Interviewer: The target is a WYL domain-containing protein from Streptosporangiaceae, possibly just one domain of it: MPIRTAIAERHRLEFSYKGLPRTVTPWALGITKDGVWRVRAAQVGGFSSSGRAGDDLPKLFDVAGMSGLVLLPEHFEVPLQYRQDDSAFVRLDIQL

The starting binder is a nanobody: QVQLQESGGGLVQPGGSLRLSCAASGLTFSRYPMGWFRQAPGKEREFVAMISLSGGFTDYADSVKGRFTISRDNGKNTVYLQMDSLKPEDTAVYYCAAVRYGYDNYRSESVWESWGQGTQVTVSS

Predicted structure:
Amino acid sequence: MPIRTAIAERHRLEFSYKGLPRTVTPWALGITKDGVWRVRAAQVGGFSSSGRAGDDLPKLFDVAGMSGLVLLPEHFEVPLQYRQDDSAFVRLDIQL
Amino acid sequence: QVQLQESGGGLVQPGGSLRLSCAASGLTFSRYPMGWFRQAPGKEREFVAMISLSGGFTDYADSVKGRFTISRDNGKNTVYLQMDSLKPEDTAVYYCAAVRYGYDNYRSESVWESWGQGTQVTVSS
């Protein structure tokens, strides 16, 4: 389960999402209020259909929309401003 | 600052093959999507191919799909473009490009941050 491993061991992930390759640092995996599995992650590379270069705000990604998941060898540091128990989730599976 | 240097261009007959290389320095290559563009005389630079940092995602311009293959070797900090079944319309200067984080359409040259100097490919009938 690459998503769980990446959060547990602080690895970067690559995946395709909405037709674009994304490189993210994943923060949390769980179920949001609408009953959908999501990952809170900061996109640190690749391409995005929205946002600006240098916008470091983490985004919610729909797990069902991810394909071609690759656990990358690079680790990341827990962000200084990271806070546990992201209120977007009604059930957390794993977090930093 | 990333520095990119293309090589492998040259003169080839129609139907022939070439392999272009792009060596990267000054950055952690494995963190960058890479692309190839080309520019024929009097035309704008056009998208040829792109490859994600792991190599798990690739895309090609319709005009080269099935004939060209992009690949990368992160251990050598190098991206490749294998060009088979070359045609006179493939004649152009070929450019390697890199970007850490691009908006939207990687087919647009404006998304890409770093560029090589280019290598000439000439396919003569």
């Amino acid at each position: 389960m690459p998503i769980r491993t990446a959060i547990a061991e602080r690895h970067r992930l690559e995946f395709s999402y909405k037709g674009l390759p994304r490189t993210v640092t994943p923060w949390a995996l769980g179920i949001t209020k609408d009953g959908v599995w999501r990952v809170r992650a900061a996109q640190v590379g690749g391409f995005s259909s929205s946002g600006r270069a240098g916008d470091d705000l983490p985004k919610l990604f729909d797990v069902a929309g991810m394909s071609g998941l690759v656990l990358l060898p690079e680790h990341f540091e827990v962000p200084l401003q990271y806070r546990q128990d992201d209120s977007a989730f009604v059930r957390l599976d794993i977090q930093l | 600052q990333v520095q990119l240097q293309e090589s492998g261009g040259g003169l080839v007959q129609p139907g022939g093959s070439l392999r272009l290389s792009c060596a990267a320095s000054g950055l952690t290559f494995s963190r960058y999507p890479m692309g190839w563009f080309r520019q024929a005389p009097g035309k704008e630079r056009e998208f040829v191919a792109m490859i994600s940092l792991s190599g798990g995602f690739t895309d090609y311009a319709d005009s080269v799909k099935g004939r060209f293959t992009i690949s990368r070797d992160n251990g050598k900090n190098t991206v490749y473009l294998q060009m088979d079944s070359l045609k006179p319309e493939d004649t152009a200067v070929y450019y390697c490009a890199a970007v850490r984080y691009g908006y939207d359409n990687y087919r647009s040259e404006s998304v890409w941050e770093s560029w090589g100097q280019g290598t000439q490919v000439t396919v003569s009938s």

How does it sit?

Designer: All three CDR loops take part. Numbering sequentially along each chain, the binder's P33, M50, V99, Y106, V111 and W112 gather around the target's F47. CDR2 hydrogen-bonds to the target's E14, and the CDR3 backbone pairs with the target's loop at G46 and S48. The structures are computed rather than measured, as are the outcomes, which come from comparing predicted interfaces.

Interviewer: What does F57W do in the binder's CDR2?

Designer: It is expected to reduce affinity. Phenylalanine lies against the target's S16, G19 and P21. Tryptophan keeps S16 and P21 but trades G19 for G68, so the larger ring may fit this patch less well. The starting design stays.

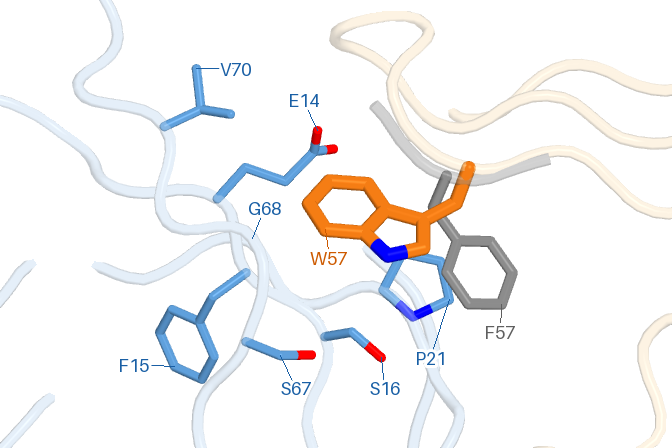
F57W near the target's S16, P21 and G68, with the old side chain gray, the new one orange and target residues blue. Each close-up shows one of several predicted models, with close polar atoms joined by dashes; the description keeps to bonds found in a majority of the models.

Interviewer: And G102Y, in CDR3?

Designer: The modelled interaction gets much weaker, and the variant cannot be placed reliably. The binder's G102 forms backbone hydrogen bonds with the target's G46 and S48. Such a close approach probably leaves little room for a ring.

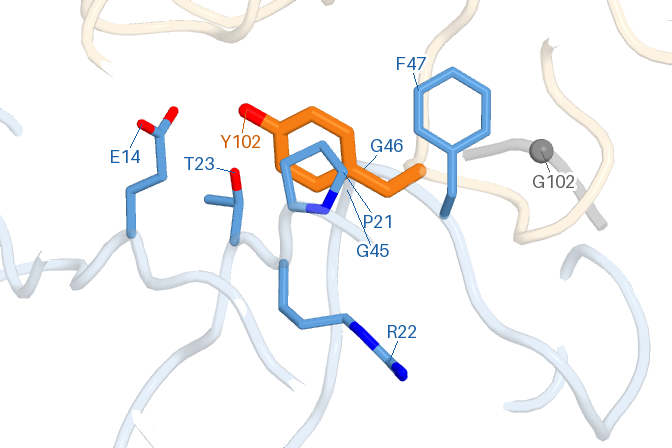
G102Y laid onto the earlier design's pose, near the target's P21, G46 and F47.

Interviewer: How does V111L fare, further along CDR3?

Designer: It comes out behind in the prediction. Valine touches the target's F47, whereas leucine finds no lasting contact with the target. Both are hydrophobic, so the difference may be one of shape.

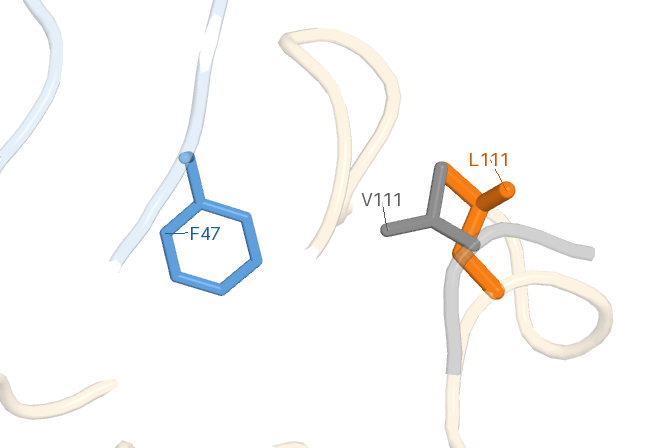
V111L beside the target's F47.

Interviewer: What about Y106L, in the same loop?

Designer: That swap is predicted to be very damaging. The binder's tyrosine rests against the target's L20 and F47, and with leucine the pose becomes uncertain. A broad, flat ring may span those residues in a way a shorter, branched side chain cannot.

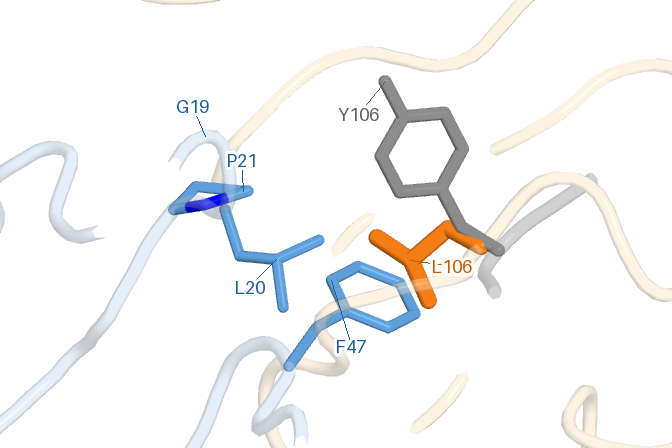
Y106L laid onto the earlier design's pose, near the target's L20 and F47.

Interviewer: What happens with S52I, in CDR2?

Designer: Predicted affinity falls sharply, and no dependable pose emerges. The binder's serine hydrogen-bonds to the target's E14 and touches P21. Isoleucine has no hydroxyl to offer and would likely crowd the carboxylate with nonpolar bulk.

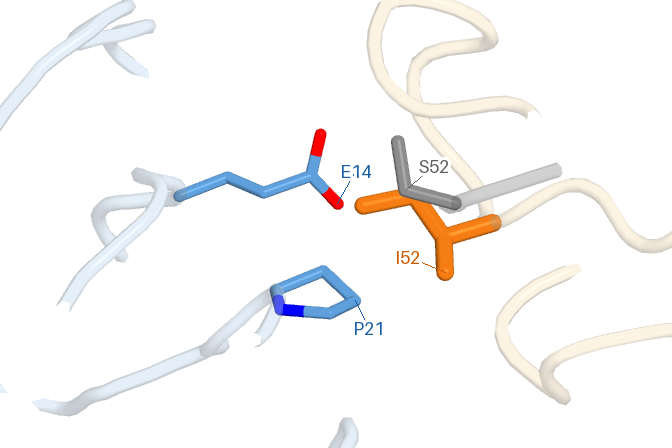
S52I with the target's E14 and P21.

Interviewer: And V111I?

Designer: The modelled interaction gets weaker. Isoleucine keeps valine's contact with the target's F47, so the contacts don't explain the loss. Neither larger side chain matches valine here, and the starting design remains the best design so far.

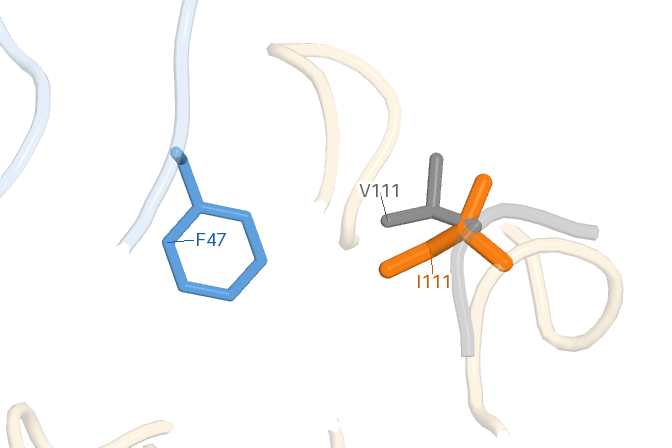
V111I beside the target's F47.

Interviewer: What does Y103G do in CDR3?

Designer: It is expected to enhance affinity. The tyrosine lies against the target's G51, R52 and A53, while glycine only grazes F47, S48 and G51. However, the binder's Y101 now reaches the target's G51 and R52 and hydrogen-bonds to S48. Removing one ring may let its neighbor settle in. This becomes the best design so far, and Y103G is carried forward.

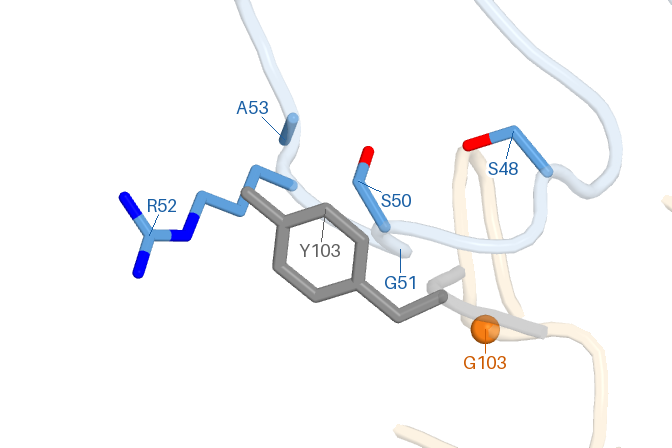
Y103G near the target's S48, G51, R52 and A53.

Interviewer: On that background, how does S54G do in CDR2?

Designer: It comes out behind in the prediction. Glycine keeps the backbone hydrogen bond to the target's E14, but loses serine's side-chain bond to E14 and its contact with V70. A new backbone bond from the binder's G56 to E14 apparently doesn't compensate. The lost V70 contact or a looser loop could be responsible.

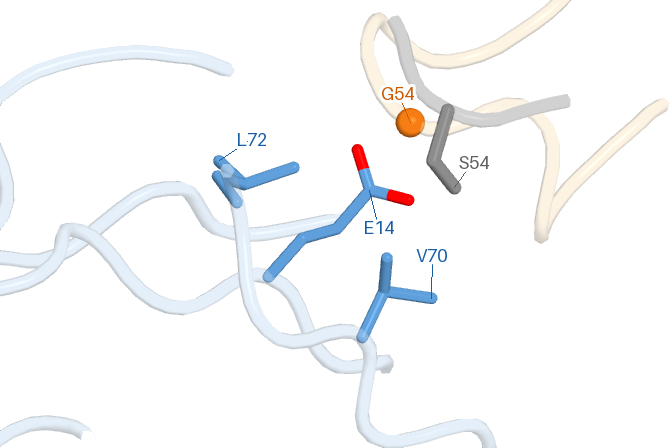
S54G with the target's E14, V70 and L72.

Interviewer: What about G102F?

Designer: A large drop in affinity is predicted, with no trustworthy placement of the binder. Glycine's backbone pairing with the target's G46 and S48 seems no more compatible with phenylalanine than with tyrosine, which points to the ring rather than the hydroxyl.

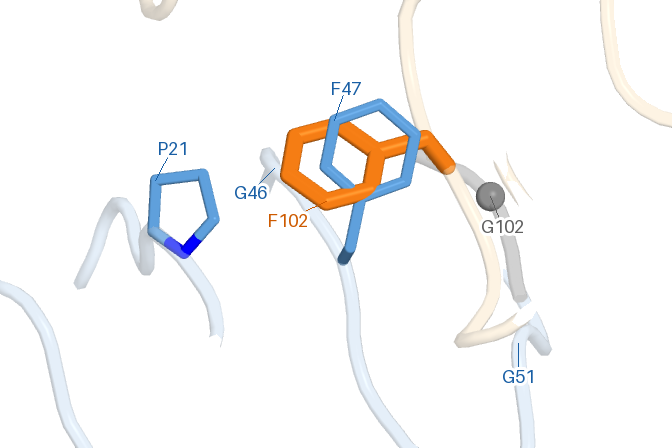
G102F laid onto the earlier design's pose, near the target's P21, G46 and F47.

Interviewer: And D104G, also in CDR3?

Designer: It is predicted to be tolerated, with little change. In the best design so far, the aspartate touches the target's L20 and S49 and pairs backbone to backbone with S48. Glycine keeps only the backbone bond, suggesting that this is the part that matters. The swap isn't kept.

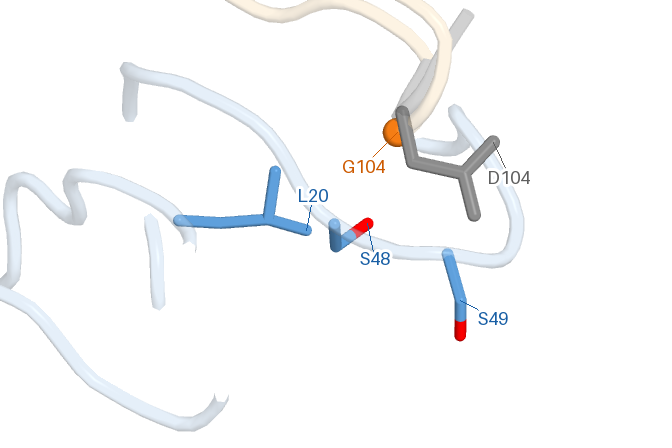
D104G with the target's L20, S48 and S49.

Interviewer: How does Y101N fare in that loop?

Designer: The modelled interaction gets weaker. The binder's tyrosine covers a broad area of the target, from Q43, V44 and G45 to R52 and A53, and hydrogen-bonds to S48. Asparagine touches only the target's G45 and D55. It hydrogen-bonds to D55, but that seems a poor exchange for the ring's coverage.

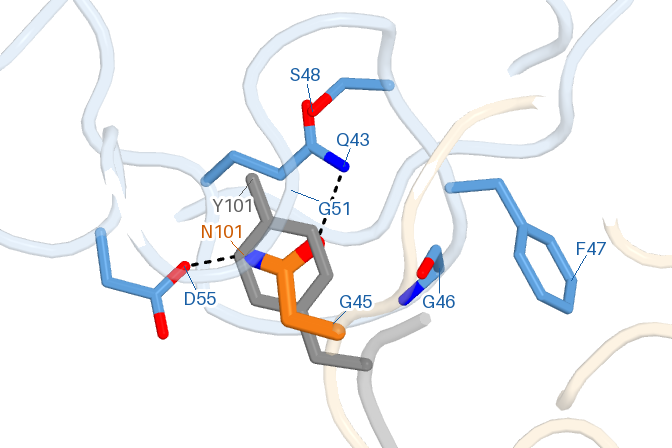
Y101N near the target's Q43, G45, S48 and D55.

Interviewer: What does P33Y do in CDR1?

Designer: It comes out far ahead in the prediction. Proline touches only the target's F47. Tyrosine keeps that contact, extends to G46, P21 and E14, and hydrogen-bonds to E14 and T23. Some contacts fade elsewhere, including the binder's S52 with the target's P21. Still, tyrosine seems well suited to a site with a nonpolar surface for its ring and polar partners for its tip. The best design so far now carries P33Y/Y103G.

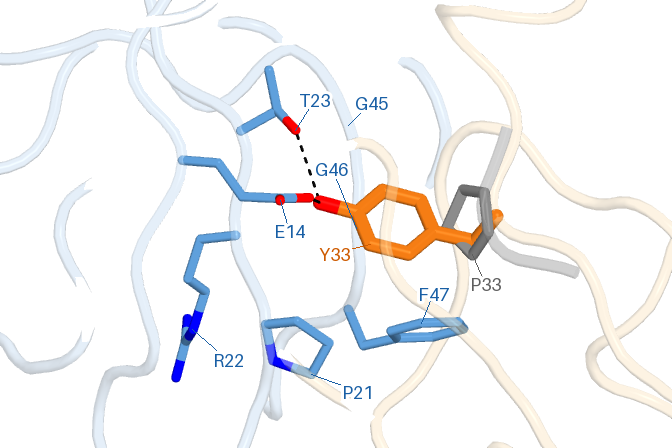
P33Y among the target's E14, P21, T23, G46 and F47.

Interviewer: What does Y101N do on this new background?

Designer: Again it is expected to reduce affinity. Asparagine hydrogen-bonds to the backbone of the target's G45 and touches A53, but gives up tyrosine's contacts with Q43, V44 and R52. The backbone bond to the target's S48 also shifts from the binder's G102 to G103. On both backgrounds, a new polar contact appears insufficient to replace the ring.

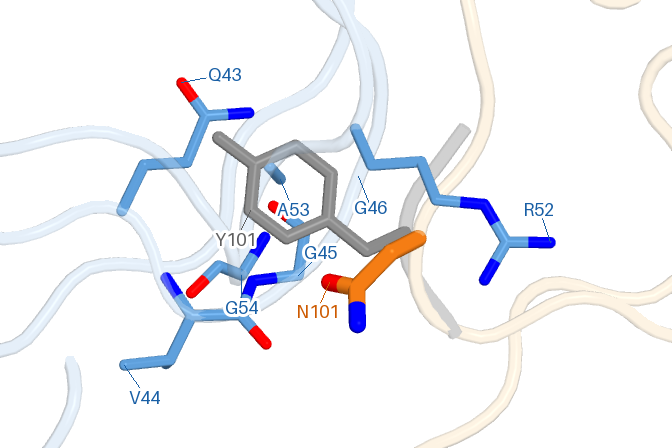
Y101N near the target's Q43, V44, G45, R52 and A53.

Interviewer: And G102W?

Designer: It is predicted to be severely damaging. Tryptophan touches the target's Q43, S48 and R52 and keeps glycine's backbone bond to G46, but the S48 bond passes to the binder's G103. The binder's Y33 also loses its hydrogen bond to the target's E14. Making room for the ring seems to disturb the wider interface.

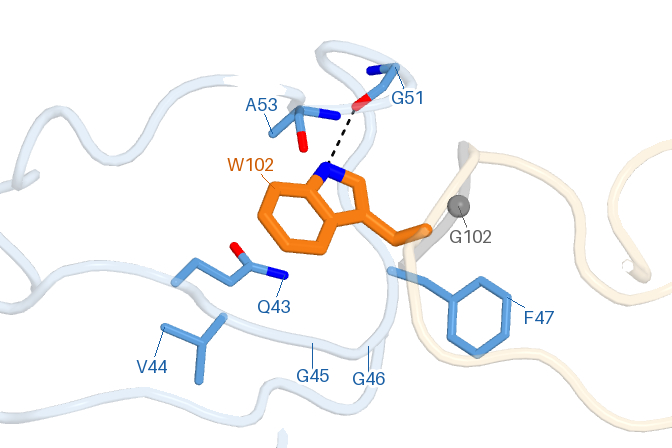
G102W near the target's Q43, G46 and F47.

Interviewer: What about D104S?

Designer: Predicted affinity is essentially unchanged, so aspartate stays. Like glycine, serine preserves the backbone bond to the target's S48 while dropping the contacts with L20 and S49. The binder seems not to need a negative charge here.

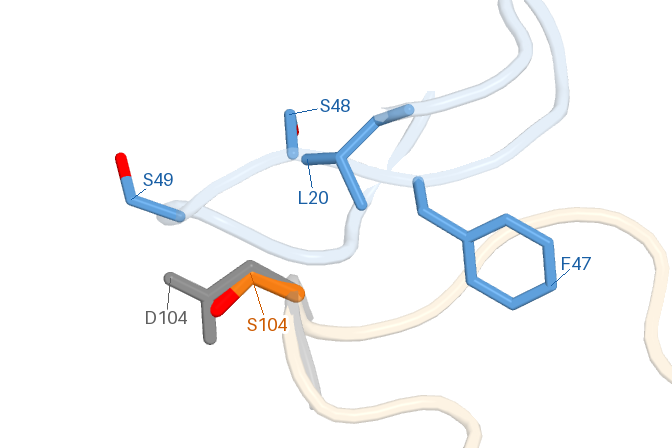
D104S with the target's L20, S48 and S49.

Interviewer: How does S54A compare?

Designer: It comes out level in the prediction and isn't carried forward. Alanine keeps the backbone bond to the target's E14 and the contact with V70. Serine's side-chain bond to E14 goes, as does the one from the binder's S52. Given the earlier glycine variant, a small side chain that reaches V70 or steadies the loop seems to matter more than the hydroxyl.

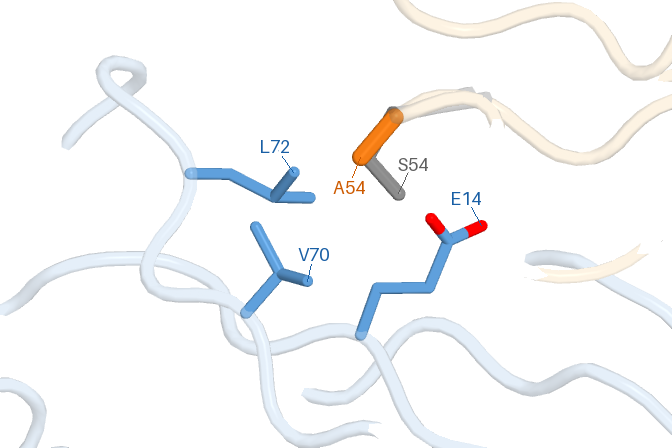
S54A with the target's E14, V70 and L72.

Interviewer: What happens with Y33Q?

Designer: The modelled interaction gets weaker. Glutamine still touches the target's G46 and F47, but loses P21 and tyrosine's hydrogen bonds to E14 and T23. Being able to hydrogen-bond is apparently not enough, and the ring's rigid reach may be what puts the polar group in place.

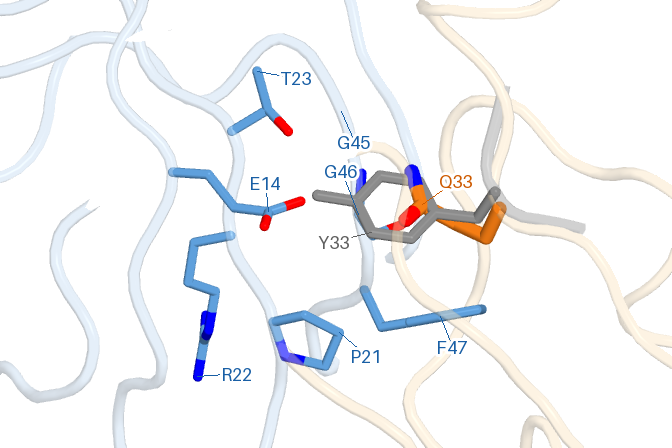
Y33Q among the target's E14, P21, T23, G46 and F47.

Interviewer: And Y101F?

Designer: It is predicted to be tolerated, with no clear gain or loss, so tyrosine stays. Phenylalanine covers the same target residues, Q43, V44, G45, R52 and A53, and adds G51. Taken with the asparagine variants, this suggests the ring does the work and the hydroxyl is optional.

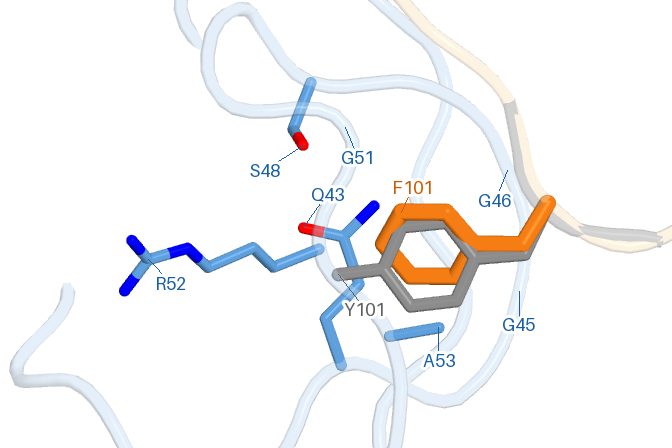
Y101F near the target's Q43, G45, G51, R52 and A53.

Interviewer: What about Y33D?

Designer: It is expected to reduce affinity greatly. Of tyrosine's contacts, aspartate retains only the target's F47, and the binder's L53 loses its backbone bond to the target's E14. Aspartate is short and brings a negative charge toward that glutamate, which may be why it costs more than neutral glutamine.

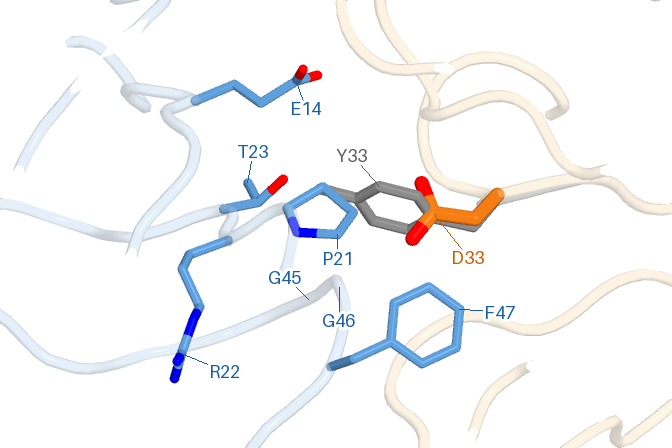
Y33D among the target's E14, P21, T23, G46 and F47.

Interviewer: Which design is best overall?

Designer: P33Y/Y103G comes out far ahead of the starting design, with a confidently predicted interface.

Its sequence is: QVQLQESGGGLVQPGGSLRLSCAASGLTFSRYYMGWFRQAPGKEREFVAMISLSGGFTDYADSVKGRFTISRDNGKNTVYLQMDSLKPEDTAVYYCAAVRYGGDNYRSESVWESWGQGTQVTVSS

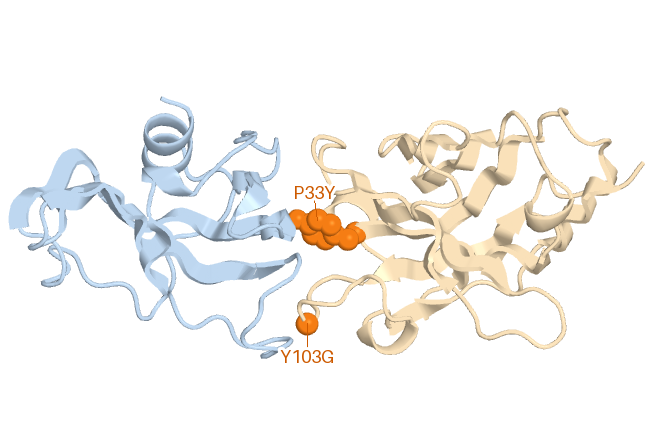
The whole final complex, with the target pale blue, the binder pale orange and the side chains that differ from the start as orange spheres.

Interviewer: So what does this target want from a binder?

Designer: The predictions favor a binder that surrounds the target's F47, offers hydrogen bonds to E14, and pairs its backbone with G46 and S48. Tyrosine at binder position 33 links these regions, with its ring against F47 and hydrogen bonds to E14 and T23. Around F47, the binder's Y106 and V111 are preferred to the replacements tried. The binder's M50, V99 and W112 also touch it, though their importance is untested.

In CDR2, the predictions favor serine at 52, serine or alanine at 54, and phenylalanine over tryptophan at 57. In CDR3, they favor an aromatic ring at 101 and glycine at 102 and 103. Position 104 seems to contribute mainly its backbone, accepting aspartate, serine or glycine.

They argue most strongly against rings at binder position 102, nonpolar bulk at 52, replacing the ring at 106 with leucine, and a short acidic side chain at 33.